# Reading the interface of a minibinder for UPF0262 protein GbCGDNIH1_1393

An arginine sits at the heart of this site on UPF0262 protein GbCGDNIH1_1393, with aspartates nearby and a hydrophobic patch to one side. Facing it is a 63-residue minibinder that makes contact through two helices and their connecting loop. Nothing here is measured in a lab: the structures are predicted, and each outcome reflects how a model rates the interface.

Target sequence: MSAKQDDTQPIQAASKRLLKVILEGEALTRLSPLQEMDRAQAVADLEAENVFSLERPLPGMTPVSEQGPYVLHLSIQEGRLIFDIRRQDDTFLTVLALALGPFRRLIKDYHLLVDSYVKAVQEAREARIQAIDMGRRGLHNEGAELMRHRLNGKISIDFETARRLFTLVCVLHQRI

Starting binder: MEVEIAVLEKLERVFKSMLRYYRYIFSSPGTVRRLVEFFSEVTGYDVTPDPDNPFKFTIRKRR

This is the structural model for those sequences.
Amino acid sequence: MSAKQDDTQPIQAASKRLLKVILEGEALTRLSPLQEMDRAQAVADLEAENVFSLERPLPGMTPVSEQGPYVLHLSIQEGRLIFDIRRQDDTFLTVLALALGPFRRLIKDYHLLVDSYVKAVQEAREARIQAIDMGRRGLHNEGAELMRHRLNGKISIDFETARRLFTLVCVLHQRI
Amino acid sequence: MEVEIAVLEKLERVFKSMLRYYRYIFSSPGTVRRLVEFFSEVTGYDVTPDPDNPFKFTIRKRR
């Protein structure tokens, strides 16, 4: 019975993840096909594999390792990114609100790149499409780093989980 | 025709590039269908994946 890595305790792995991600917002009814693709793929990938857990025990609550897995309701309300974190039975557990401001440039860039991508595809500009895709990859990586930074001390997530969550933030926020 | 063939070859390269990006970033199914729909809407060309070769696509002007 080794404490080796990939055989890590199933209980801890099972509790340190999102079971389900639910997006809420009027923008979801008006997504472009490319945005809808990003939304659907990000949710599917998150629900298949992710790392997500509270970093601190809530007052009067059981240890963090026993609070998950979680159901996340994600929305943007009044300039804030809302992480409504619930137990697997969808009952309230806690809520985190992040100021949206630090994300606004990246969200703006996401939508500009989406618009440019559509145009480049219309014009069959292969080199332009590849350059835009490199920029999109970089943007999502930068968004993942920002997400992890803003959640530091509160929510522990790995890089891929952060990248998927950033993608969802971009989809939830239409340009203002 | 030579111009049309060159256009179709370019469009196939474009579609493959888009698909490579999405398959690199995401792992869940459904990507090909959504990209085919998006590609047709934006370019006016339909993409048909080869049932026997996952790396081959036939491009035709939308009917």

That central arginine is target Arg136. Every substitution below is in the binder, and each round is built on and compared with the running best, initially the starting design.

## Round 1: Leu11Phe + Phe39Ile

Leu11Phe + Phe39Ile is strongly disfavored by the calculation. In the first helix, Leu11 only grazes target Ala124, and phenylalanine makes no lasting contact. In the second, Phe39 rests on target Val121, which isoleucine fails to hold. Losing that hydrophobic contact may outweigh the new ones made by binder Phe38 and Val42, though either substitution could be responsible.

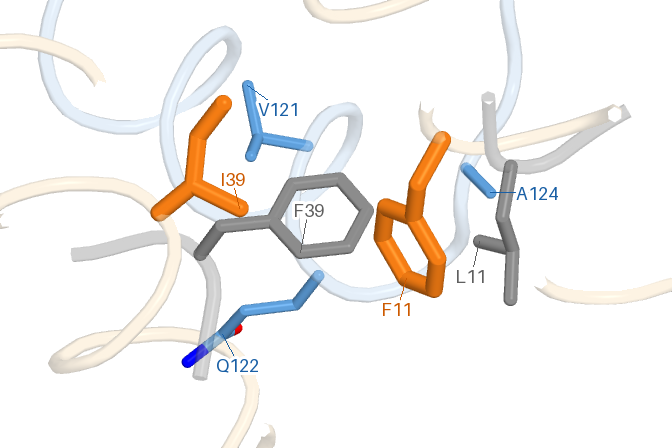
Leu11Phe + Phe39Ile near target Val121, Gln122 and Ala124, with old side chains in gray, new ones in orange and target residues in blue. In every panel, a dashed line is a polar contact in that particular model; some don't hold up in repeat predictions, and the text doesn't count them.

## Round 2: Ser28Ala + Glu41Ser

With Ser28Ala + Glu41Ser, predicted affinity is about unchanged. In the loop, alanine gives up the serine hydroxyl's hydrogen bonds to target Asp45 but keeps the backbone bonds to target Gln41 and Asp45, which may be enough. Shortening Glu41 in the second helix removes its contact with target Pro33. The starting design stays.

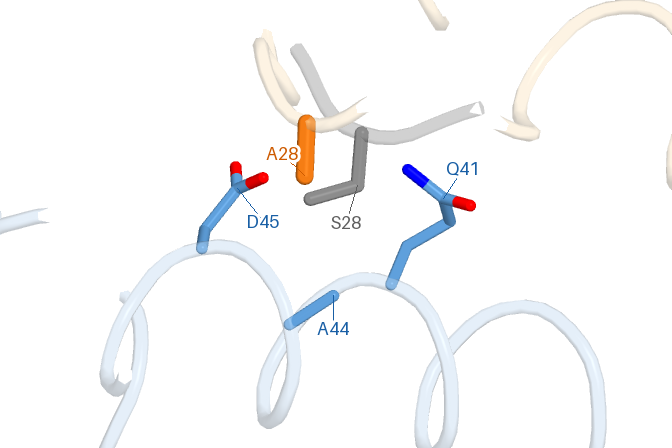
Ser28Ala beside target Gln41, Ala44 and Asp45.

## Round 3: Lys10Ile + Arg13Val

Lys10Ile + Arg13Val is expected to be a far weaker binder. In the first helix, Lys10 lies against target Ala124 and Arg13 forms a salt bridge with target Glu126. Both long, charged side chains become branched hydrophobic ones, and the model no longer places the binder reliably, so the new contacts cannot be read.

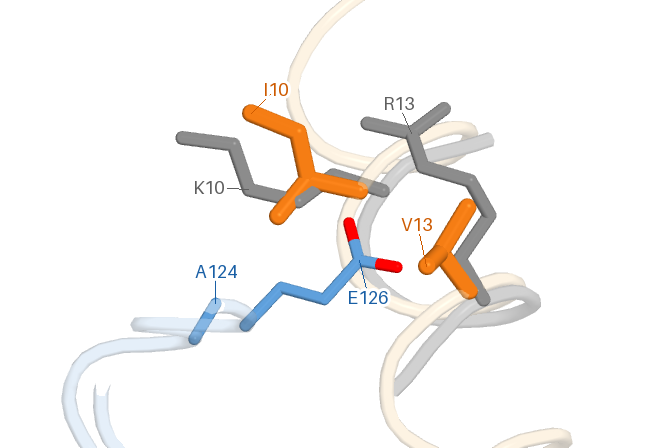
Lys10Ile + Arg13Val overlaid on the earlier pose, with target Ala124 and Glu126.

## Round 4: Arg13Pro + Phe26Gln

Arg13Pro + Phe26Gln is neither favored nor disfavored by the calculation. Proline still touches target Glu126, without the salt bridge. Phe26, in the loop, covers target Gln41, Ala42, Asp45 and Arg164, while glutamine reaches only Gln41. The contacts do not explain why these losses cost so little, but the salt bridge looks dispensable. Neither substitution is kept.

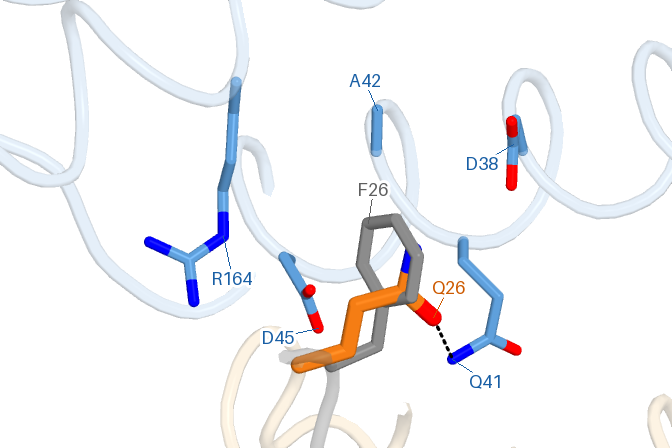
Phe26Gln among target Asp38, Gln41, Ala42, Asp45 and Arg164.

## Round 5: Lys10Met + Tyr21Phe

Lys10Met + Tyr21Phe is predicted to diminish binding sharply. Tyr21, in the first helix, lies against target Asp133 and Arg136, and the variant has no trustworthy pose. The shapes change little, but Tyr21 loses its hydroxyl and Lys10 its charge, so polarity may matter at one or both positions.

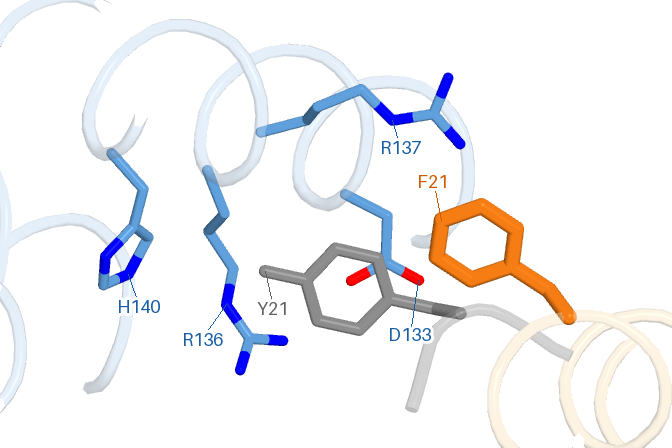
Tyr21Phe superimposed on the earlier pose, with target Asp133, Arg136, Arg137 and His140.

## Round 6: Tyr22Arg + Ser28Ala

Predicted affinity is much lower for Tyr22Arg + Ser28Ala, and the docking becomes uncertain. Tyr22, in the first helix, rests against target Leu34, Met37 and Arg136 and hydrogen-bonds to target Asp38 and Arg136. Since Ser28Ala is tolerated in round 2, Tyr22Arg is the likelier cause. It removes a ring suited to this mixed surface and could bring positive charge close to target Arg136.

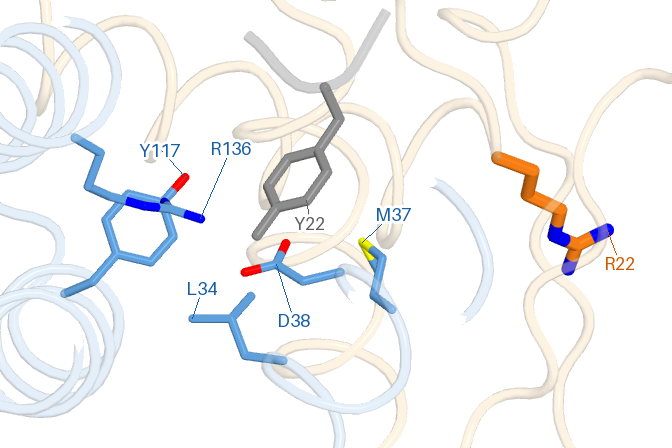
Tyr22Arg laid over the earlier pose, with target Leu34, Met37, Asp38, Tyr117 and Arg136.

## Round 7: Tyr21Leu + Phe38Leu

The calculation heavily disfavors Tyr21Leu + Phe38Leu. Phe38, in the second helix, covers target Pro33, Leu34 and Val118, while Tyr21 covers target Asp133 and Arg136. Leucine offers less surface than either ring, which may be why no dependable pose emerges.

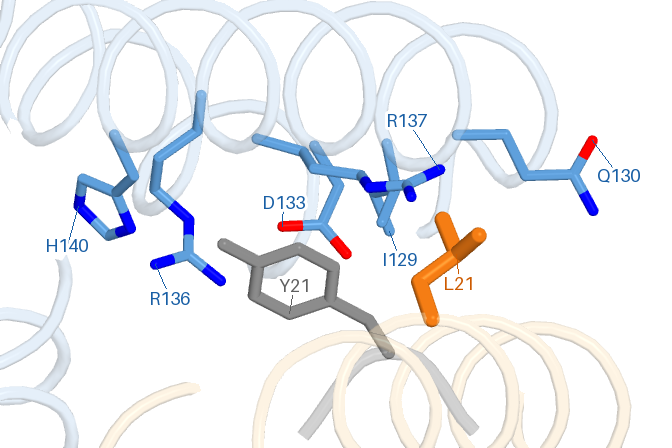
Tyr21Leu with target Ile129, Gln130, Asp133, Arg136, Arg137 and His140.

## Round 8: Met18Ile + Tyr21Gln

Met18Ile + Tyr21Gln is expected to be a weaker binder. At position 18 in the first helix, isoleucine keeps methionine's contacts with target Tyr117 and Val121. Gln21 touches target Asp133 and gains a hydrogen bond to target Tyr117, but neither it nor binder Tyr22 now packs against target Arg136. The new bond seems a poor exchange for that packing.

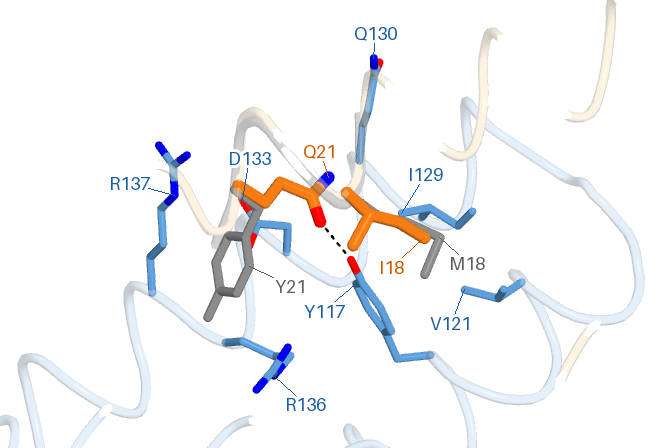
Met18Ile + Tyr21Gln with target Tyr117, Val121, Ile129, Gln130, Asp133, Arg136 and Arg137.

## Round 9: Tyr21Lys + Ser28Thr

Tyr21Lys + Ser28Thr lowers predicted affinity. Lys21 brings a positive charge near target Arg136, and Thr28 keeps none of serine's contacts with target Gln41, Ala44 and Asp45. The binder shifts, and its Tyr22 also lets go of target Arg136. Charge repulsion and a branched side chain in the loop are both plausible causes.

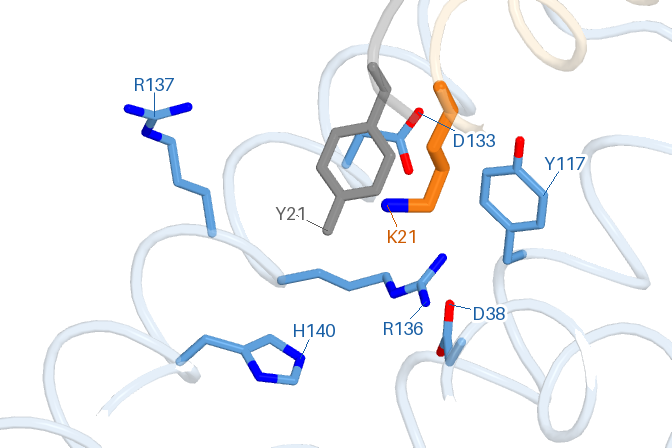
Tyr21Lys with target Asp38, Tyr117, Asp133, Arg136, Arg137 and His140.

## Round 10: Arg13Lys + Leu35Arg

Arg13Lys + Leu35Arg is predicted to diminish binding. Lys13 touches target Glu126 without a salt bridge. In the second helix, Leu35 sits against target Met37, which arginine scarcely reaches. Other contacts rearrange, with binder Tyr21 and Tyr22 loosening their hold on target Arg136. Given round 4, the charged replacement for Leu35 is the more likely problem.

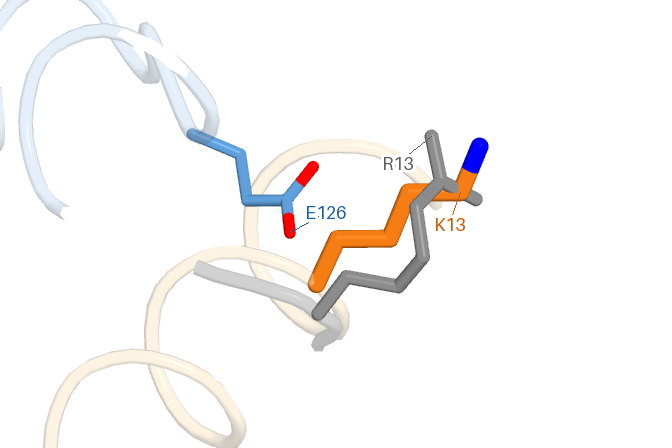
Arg13Lys beside target Glu126.

## Round 11: Val7Arg + Ile25Asn

Val7Arg + Ile25Asn is favored by the calculation and becomes the running best. Val7, early in the first helix, has no stable target contact, whereas arginine hydrogen-bonds to the backbone of target Gln122. At that helix's far end, Asn25 keeps the backbone hydrogen bond to target Arg164 and adds one to target Arg163. A small polar residue plausibly suits these arginines better than isoleucine. Binder Ser17 also gains hydrogen bonds to target Glu126 and Gln130, so the credit cannot be assigned.

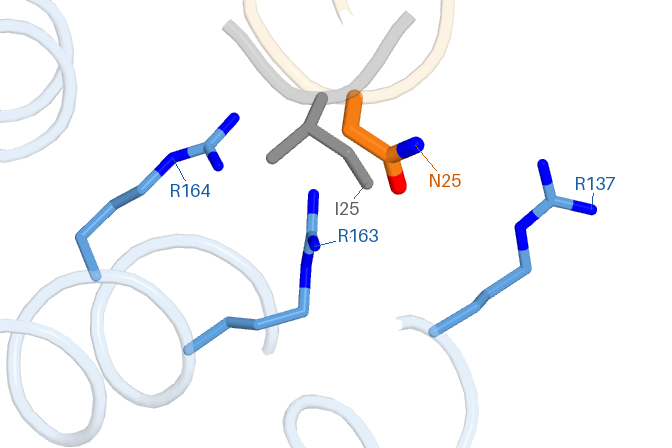
Ile25Asn near target Arg137, Arg163 and Arg164.

## Round 12: Met18Ile + Phe26Tyr

Met18Ile + Phe26Tyr is predicted to boost binding, and both are carried forward. In the running best, Met18 touches only target Val121, and isoleucine restores contact with target Tyr117. Tyr26 keeps the ring against target Gln41, Asp45 and Arg164 and regains target Ala42. Binder Asn25 adds a hydrogen bond to target Arg137, while those from Ser17 disappear. Better packing may explain the gain, and Met18Ile's presence here points to Tyr21Gln as the trouble in round 8.

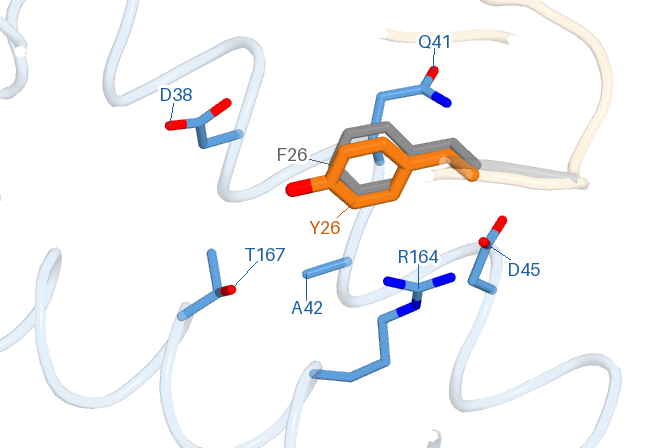
Phe26Tyr among target Asp38, Gln41, Ala42, Asp45, Arg164 and Thr167.

## Round 13: Arg13His + Glu41Leu

Arg13His + Glu41Leu leaves predicted affinity essentially level. Histidine loses the salt bridge and only brushes target Glu126, while leucine takes over the contact with target Pro33. Both positions again look permissive, and the running best is unchanged.

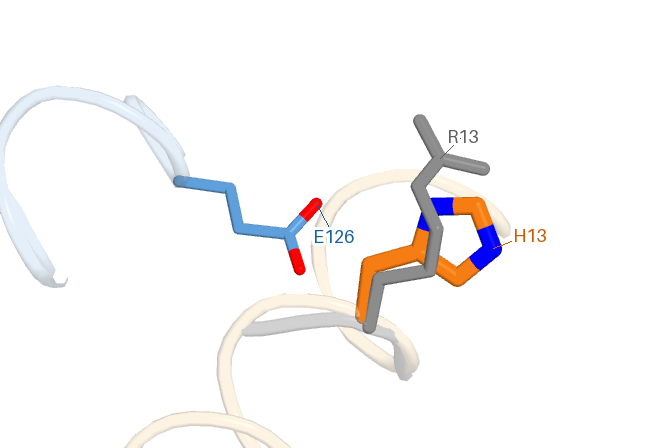
Arg13His beside target Glu126.

## Round 14: Lys10Phe + Phe39Leu

Expect a much weaker binder from Lys10Phe + Phe39Leu. Phe10 still meets target Ala124, but Leu39 largely withdraws from target Val121. This echoes both the earlier loss of the Phe39 ring and the earlier hydrophobic replacements of Lys10. The small contact changes do not account for so large a drop.

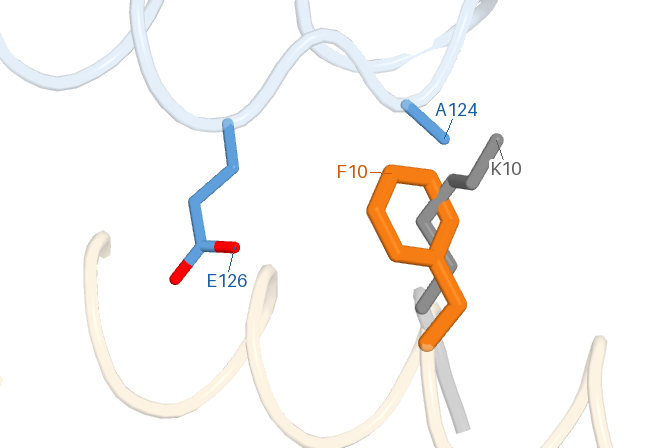
Lys10Phe near target Ala124 and Glu126.

## Round 15: Ser17Ile + Thr31Ile

Predicted affinity is higher with Ser17Ile + Thr31Ile, which becomes the running best. Ser17, midway along the first helix, only skims the target, whereas isoleucine settles against target Glu126, Ile129 and Gln130. In the second helix, Ile31 replaces threonine's hydrogen bond to target Gln41 with packing. Even polar side chains have nonpolar stems, and covering these probably helps, although the two substitutions are not tested separately.

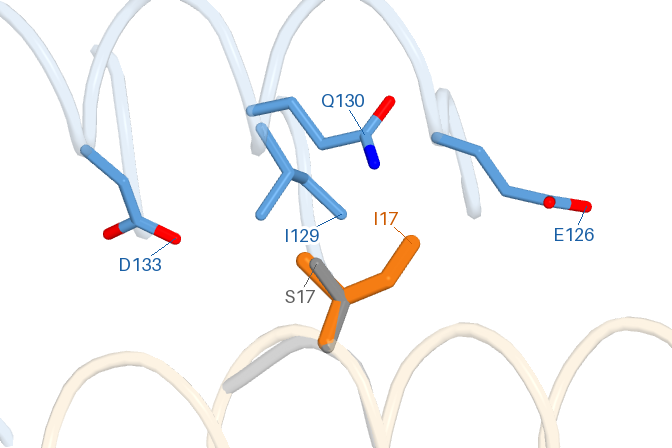
Ser17Ile with target Glu126, Ile129, Gln130 and Asp133.

## Round 16: Tyr22Gln + Arg34Asn

Tyr22Gln + Arg34Asn is strongly disfavored by the calculation, which finds no convincing pose. Tyr22 links target Met37, Asp38 and Arg136. Arg34, in the second helix, lies along target Met37, Ala40 and Gln41 and hydrogen-bonds to the last. Both replacements can form hydrogen bonds, but probably lack the reach and surface of the originals.

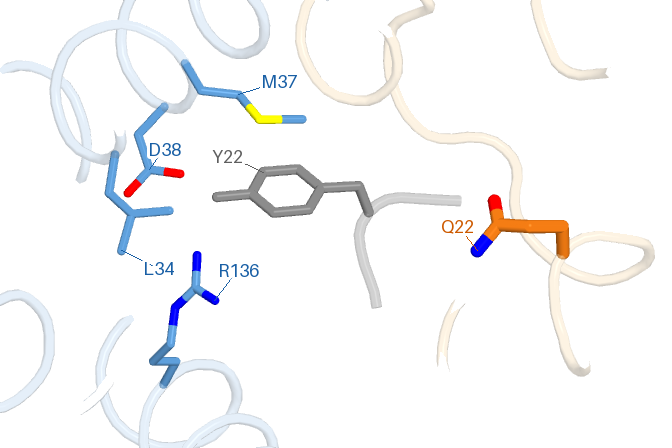
Tyr22Gln placed on the earlier pose, with target Leu34, Met37, Asp38 and Arg136.

## Round 17: Arg13Lys + Tyr21Glu

Arg13Lys + Tyr21Glu is predicted to diminish binding greatly. Lys13 again lacks the salt bridge to target Glu126. Glu21 forms one with target Arg137, but sits near the like charge of target Asp133 and loses tyrosine's packing on target Arg136. Binder Tyr22 also loses its hydrogen bond to target Asp38. With both charges on this surface, a neutral ring seems a better fit than either lysine or glutamate.

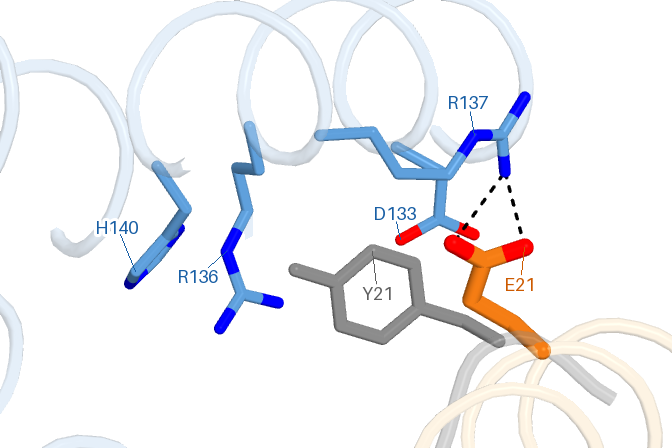
Tyr21Glu with target Asp133, Arg136, Arg137 and His140.

## The final design and what the target wants

The overall best is the round 15 design, carrying Val7Arg + Ser17Ile + Met18Ile + Ile25Asn + Phe26Tyr + Thr31Ile. Its interface is confidently modelled, and it is expected to be a far stronger binder than the start.

Final binder: MEVEIARLEKLERVFKIILRYYRYNYSSPGIVRRLVEFFSEVTGYDVTPDPDNPFKFTIRKRR

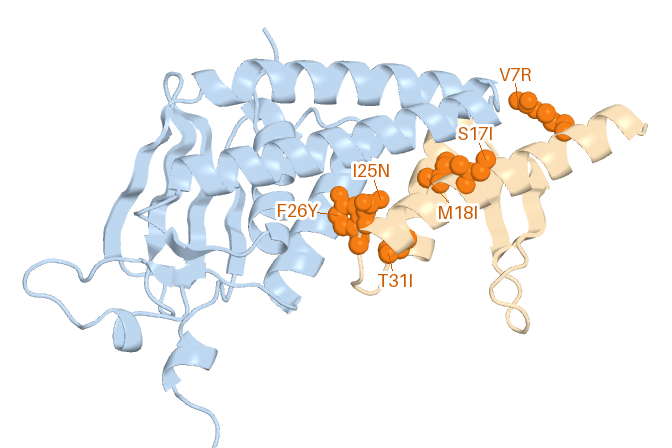
The final complex, with the target in pale blue, the binder in pale orange and side chains that differ from the start as orange spheres.

Every round pairs substitutions, so preferences at single positions are inferences. The predictions most consistently favor tyrosines at binder positions 21 and 22, around target Arg136 and the neighboring Asp133 and Asp38. Every variant that replaces either is disfavored.

Around that center, they favor hydrophobic packing: binder Ile17 on target Ile129, Ile18 on target Tyr117 and Val121, Ile31 on target Gln41, and Leu35 and Phe38 at the patch around target Met37. Near the loop, the favored design has polar Asn25 facing target Arg137 and Arg163, aromatic Tyr26 against target Arg164, and small Ser28 at target Asp45. Binder positions 13 and 41 appear more forgiving, and Arg7 makes no steady contact in the final model.

The predictions argue against charge at binder positions 21, 22 and 35, hydrophobic replacements for Lys10, and shrinking Arg34, Phe38 or Phe39, even though Phe39 has no lasting target contact in the final model.